# Designing a minibinder against TonB

The target is the energy transducer TonB from Bacteroidales.

Target sequence: MKKILIIIAVLLFLQASAQGYRSCEDKQLLVSKLSHICKYPIKLQASNQEAIVAIEYKTDNKGNVVKRKVVDCNNKKFKSATLEAFDKVKNIRINKLQQTDTIYFQYKIQGSLTPIHPLTDVEIIGYGSYDIPILMK

Starting binder sequence: QLRRIPMRAFTKDNIERFEIWKARDKDGNPVLVIVVTDKNGNVYIASIPADADEEDEEEMEFVNIRDLTEEDKAQLSPEILALVERFLA

Every structure, gain, loss and neutral result below is computed rather than measured.

## Round 1: E57F and E79W

Following E57F and E79W, predicted binding is reduced. In the starting design, our first reference, binder loop residue Glu57 hydrogen-bonds to the backbone of target Ile42 and Lys43, while Glu79 in helix 2 rests against target Ile132 and Met136. The variant cannot be placed reliably on the target. Phenylalanine's side chain cannot make those hydrogen bonds, a plausible cause, though either mutation could be responsible. Neither is kept.

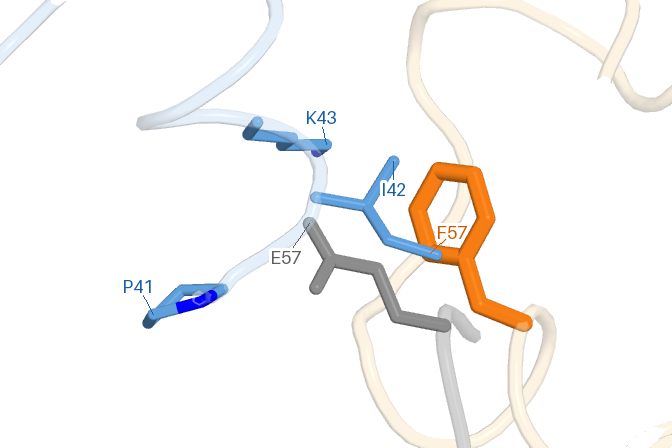
E57F beside target Pro41, Ile42 and Lys43, with the old side chain gray, the new one orange and target residues blue. Each close-up shows one of several predicted models, with close polar atoms joined by dashes; the description keeps to bonds found in a majority of the models.

## Round 2: A52E and A82L

As I read the prediction, A52E with A82L is a gain for binding. Binder Ala52, in a loop, makes a backbone hydrogen bond to target Lys43, which Glu52 only grazes. In helix 2, Ala82 has no lasting partner, whereas Leu82 reaches target Met136. Binder Leu32 and Pro49 also pick up contacts with target Lys43. Added hydrophobic packing may help, but we cannot separate the mutations. Both enter the reference.

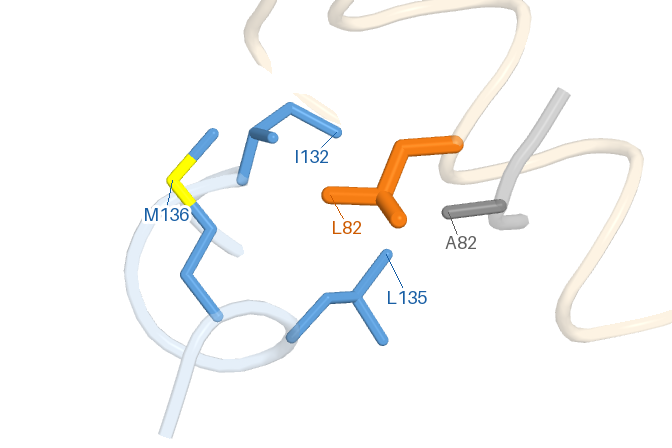
A82L with target Ile132, Leu135 and Met136.

## Round 3: K12P and R86F

The K12P/R86F variant gains predicted affinity. The binder gives up a hydrogen bond from loop residue Lys12 to the backbone of target Ser35, along with packing between Arg86 in helix 2 and target Leu135. Neither replacement finds a steady partner, so the contacts do not explain the gain. This variant becomes the reference.

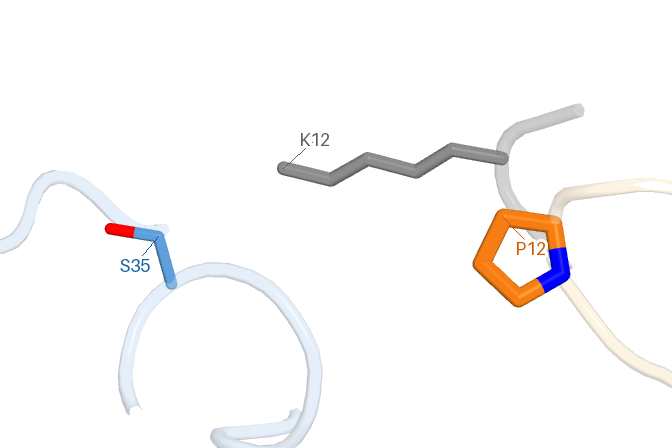
K12P near target Ser35.

## Round 4: E52A and E57L

The computed outcome of E52A and E57L is a large loss of binding. No dependable bound arrangement emerges. Binder position 52, only brushing target Lys43, returns to its original alanine. Leucine at 57 could still pack against target Ile42, but lacks the oxygens that accept hydrogen bonds from the target backbone. That makes E57L the likelier culprit, without proving it. The reference stands.

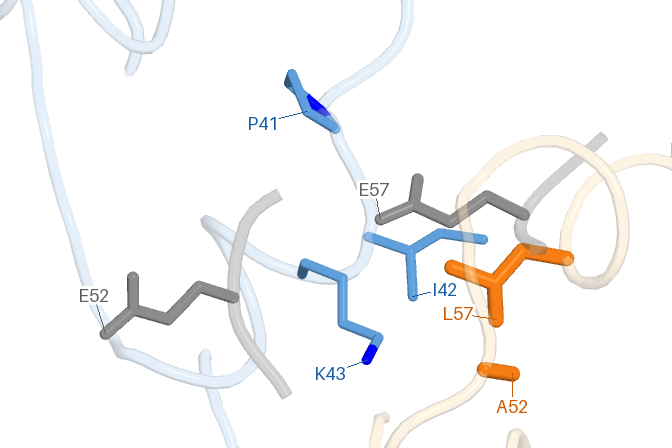
E57L and E52A with target Pro41, Ile42 and Lys43.

## Round 5: E79Q and L82I

Carrying E79Q and L82I, the binder is predicted to bind far worse than the reference. Both helix 2 positions change partners: 79 moves from target Ile132 to Leu135, and 82 from target Met136 to Ile134. Removing a charge and moving a branch closer to the backbone look conservative, yet together they may shift how the helix sits. Both are discarded.

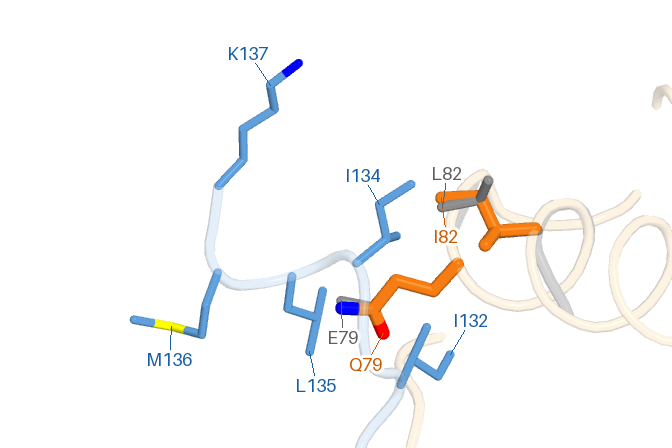
L82I and E79Q with target Ile132, Ile134, Leu135, Met136 and Lys137.

## Round 6: W21R and M60I

Following W21R and M60I, modelled binding falls sharply. In the reference, Trp21 on strand 1 lies against target Tyr130, Asp131 and Ile132, and loop residue Met60 touches target Ile42. The variant has no convincing placement. Trading a broad aromatic face for a flexible, charged chain probably costs packing, although M60I may contribute. We keep neither.

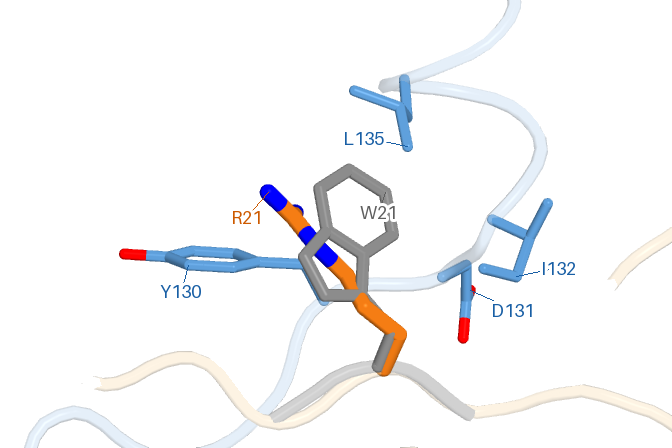
W21R with target Tyr130, Asp131, Ile132 and Leu135.

## Round 7: F10Y and E57F

I read F10Y with E57F as a large loss for predicted binding. Binder loop residue Phe10 only skims target Lys39 in the reference, while Glu57 holds the backbone of target Ile42 and Lys43. How the variant docks is uncertain, as in the earlier rounds that replace Glu57. The pattern suggests that its carboxylate matters, though a second mutation is present each time. The reference is unchanged.

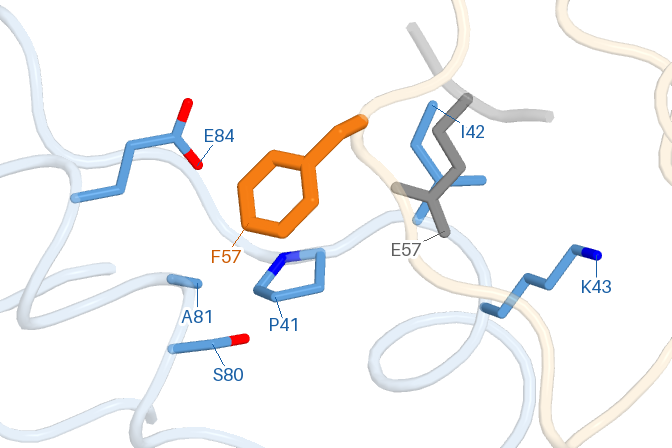
E57F, with the variant laid onto the earlier design's pose, near target Pro41, Ile42, Lys43, Ser80, Ala81 and Glu84.

## Round 8: M7Y

The M7Y variant gains computed affinity. Binder Met7, in a loop, has no persistent target contact. Tyr7 packs against target Lys39 and Ile42 and makes a backbone hydrogen bond to that lysine. Nearby, binder Phe10 gains a backbone hydrogen bond to target Lys39, and binder Asp13 both touches and hydrogen-bonds to target His36. This single mutation earns the credit, perhaps because its ring settles the whole loop against the target. It joins the reference.

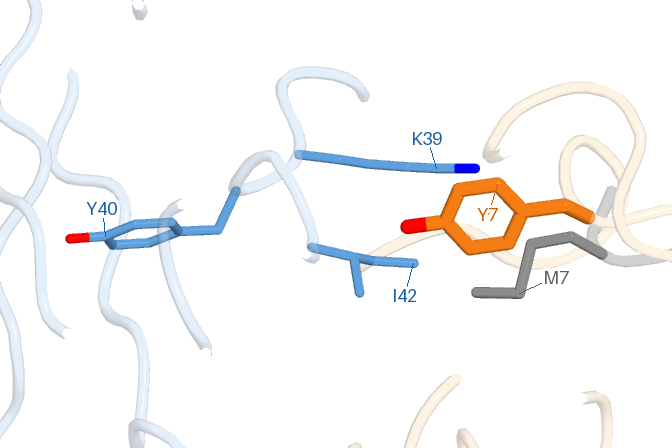
M7Y with target Lys39, Tyr40 and Ile42.

## Round 9: W21F

The predicted outcome of W21F for engagement of the target is a loss. Binder Trp21 spans target Tyr130, Asp131, Ile132 and Leu135, of which Phe21 retains only Tyr130 and Ile132. Binder Phe86 gains contact with target Met136, but the losses elsewhere include binder Tyr7's hydrogen bond. Aromatic character alone appears insufficient, and the larger indole may seat the strand better. Trp21 stays.

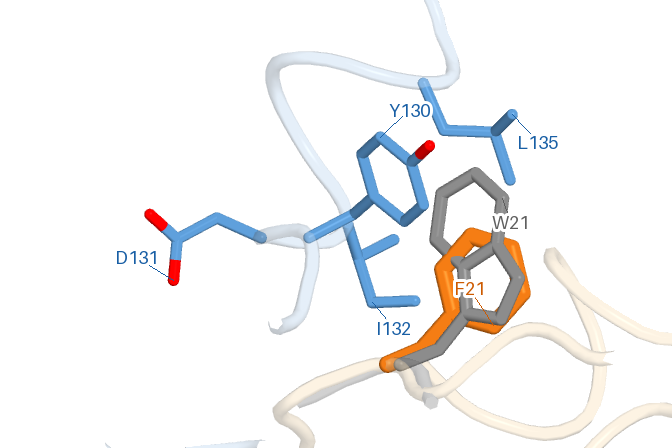
W21F with target Tyr130, Asp131, Ile132 and Leu135.

## Round 10: I34V and A46G

Carrying I34V and A46G, the binder improves on the reference in modelled binding. On strand 2, Val34 touches target Ile42 just as isoleucine does. Binder position 46, on strand 3, has no stable target contact before or after.

Elsewhere, binder Pro12 meets target Lys39, binder Glu58 forms a salt bridge with the same lysine, and binder Ile20 reaches the target's own Ala46. Binder Trp21, Ala23 and Met60 lose some packing. The smaller residues may let the sheet settle differently, though neither can be credited alone. Both are carried forward.

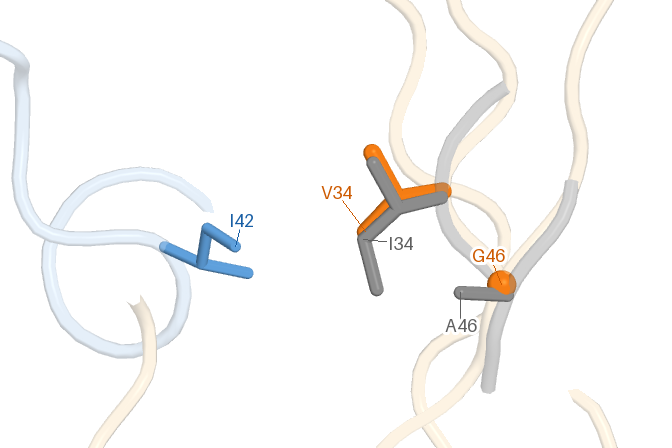
I34V and A46G with target Ile42.

## Round 11: L32K and E52W

Following L32K and E52W, expected binding is greatly reduced. Binder Leu32 on strand 2 nestles against target Lys43 and Ala46, and binder Glu52 by now makes a backbone hydrogen bond to that lysine. The variant yields no trustworthy complex. A positive charge beside target Lys43 could be repelled, or the bulky tryptophan could crowd the site. Both mutations are dropped.

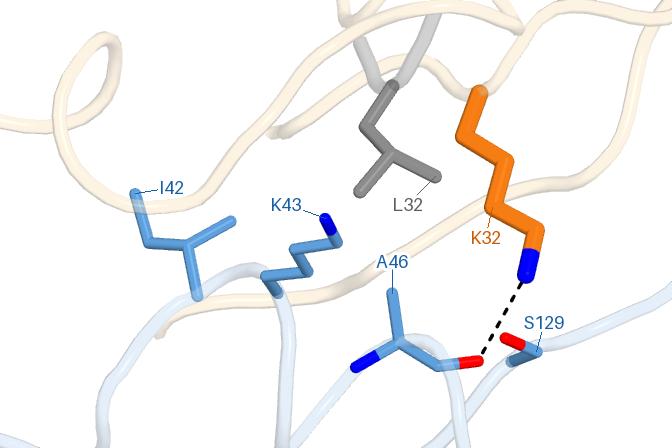
L32K with target Ile42, Lys43, Ala46 and Ser129.

## Round 12: F18W and E79Y

On my reading, F18W with E79Y is a loss for computed binding. On strand 1, binder Phe18 has only glancing contacts, and Trp18 has no steady ones. Binder Tyr79 preserves Glu79's packing with target Ile132, but loses the packing and salt bridge that the glutamate now makes with target Lys137. Binder Glu58's salt bridge also disappears. Weaker charge pairing may contribute, and the reference remains.

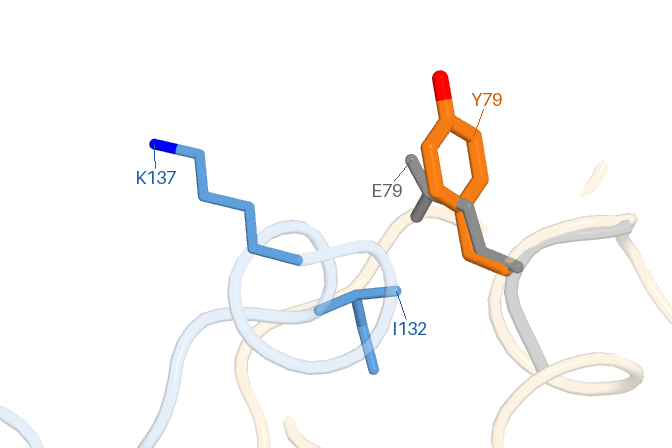
E79Y with target Ile132 and Lys137.

## Round 13: Y7D and I48W

The Y7D/I48W variant loses a great deal of predicted affinity. In the reference, Tyr7 covers target Lys39 and Ile42, while Ile48 on strand 3 meets target Ile42 and Lys43. The variant's position is too uncertain to assign contacts. Removing one ring and forcing in another could each disturb the fit around target Ile42. Neither mutation is retained.

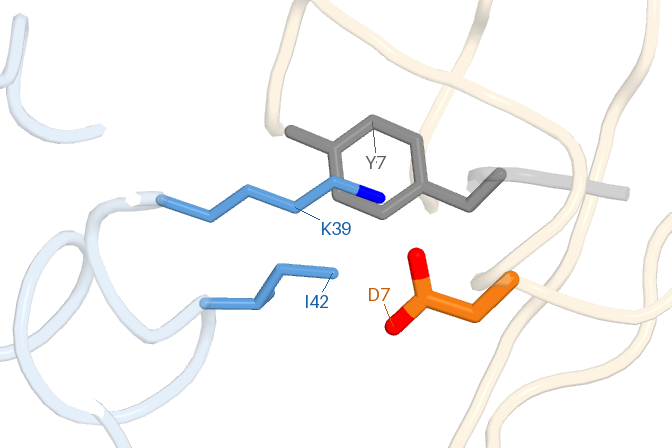
Y7D with target Lys39 and Ile42.

## Round 14: Y7D and D13T

The modelled outcome of Y7D and D13T is a large loss of binding. Binder Asp7 keeps the backbone hydrogen bond to target Lys39 and adds a salt bridge, but gives up tyrosine's packing. In the same loop, Thr13 touches target His36 without Asp13's hydrogen bond, and binder Pro12 leaves target Ile37 and Lys39. A new charge pair apparently cannot repay these combined losses. We keep the reference.

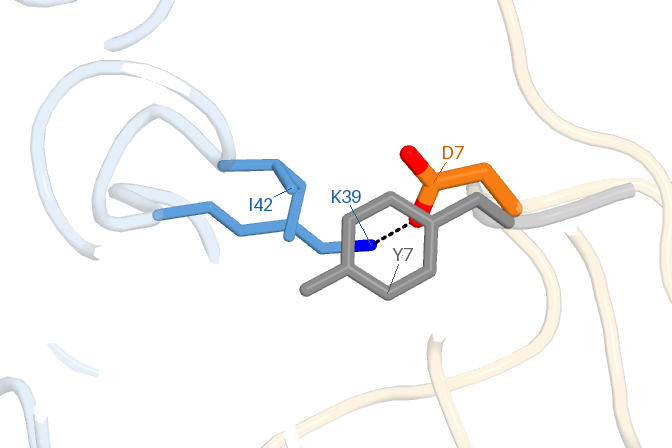
Y7D beside target Lys39 and Ile42.

## Round 15: E55D

Carrying E55D, the binder is about level with the reference in predicted binding. Its loop residue Glu55 scarcely reaches target Lys43, and the shorter Asp55 has no regular partner. Binder Trp21, Leu83 and Phe86 gain packing with target Leu135, while binder Glu79 loses its hold on target Lys137. The position seems peripheral, and these shifts may cancel. The mutation is not adopted.

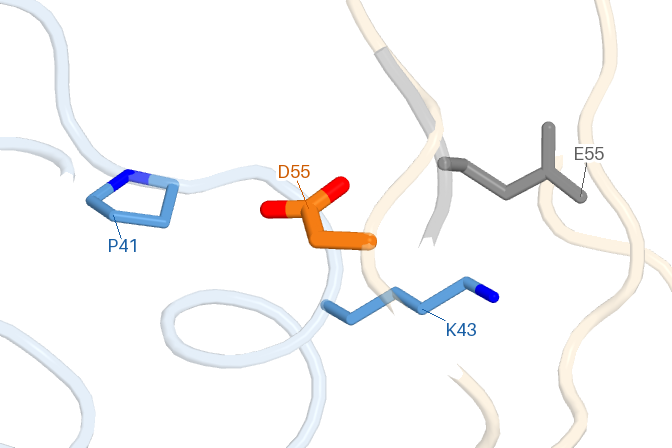
E55D with target Pro41 and Lys43.

## Round 16: I20L

Following I20L, computed binding drops steeply. On strand 1, binder Leu20 preserves the backbone pairing with target Tyr130 and the packing with target Gln45, Ala46 and Ser129, but loses target Ile42. Binder Glu19 and Glu79 also lose packing, with target Tyr130 and Lys137 respectively. Since the two side chains are isomers, shape is the likely explanation: isoleucine's β-branch suits a strand and may direct it toward target Ile42. Ile20 stays.

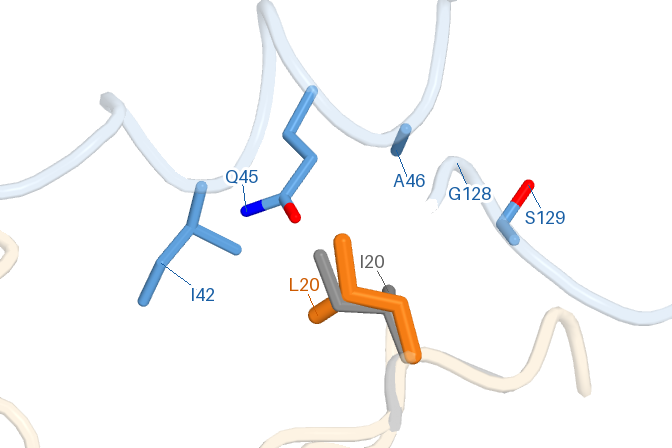
I20L with target Ile42, Gln45, Ala46, Gly128 and Ser129.

## The resulting design

The best design is the reference from round 10, carrying M7Y, K12P, I34V, A46G, A52E, A82L and R86F. It is predicted to bind far better than the start, and its interface is modelled with confidence.

Final binder sequence: QLRRIPYRAFTPDNIERFEIWKARDKDGNPVLVVVVTDKNGNVYIGSIPADEDEEDEEEMEFVNIRDLTEEDKAQLSPEILLLVEFFLA

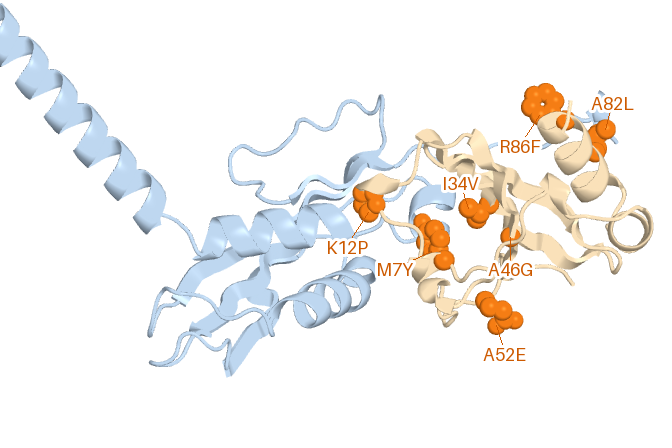
The whole final complex, with the target pale blue, the binder pale orange and side chains that differ from the start as orange spheres.

## What this target wants from a binder

The predictions favor a binder that holds two stretches of TonB. Around target Lys39 to Ala46, they favor tyrosine at binder position 7 and isoleucine at 20, both supported by single mutations. Paired mutations more tentatively support aliphatic residues at binder positions 32, 34 and 48, and a glutamate at 57 to accept hydrogen bonds from the target backbone. At the edge, binder Asp13 and Glu58 pair with target His36 and Lys39.

Along target Ser129 to Lys137, the favored design pairs the backbone of binder residues 20 and 22 with target Tyr130 and keeps tryptophan at 21. On less direct evidence, it also places binder Glu79 by target Ile132 and Lys137, and binder Leu82 against target Met136.

The predictions argue against shrinking binder Trp21, making position 57 hydrophobic, or bringing charge or excess bulk into the packing around target Ile42 and Lys43. Even a swap as mild as I20L is disfavored, so side-chain shape deserves as much attention as chemical class.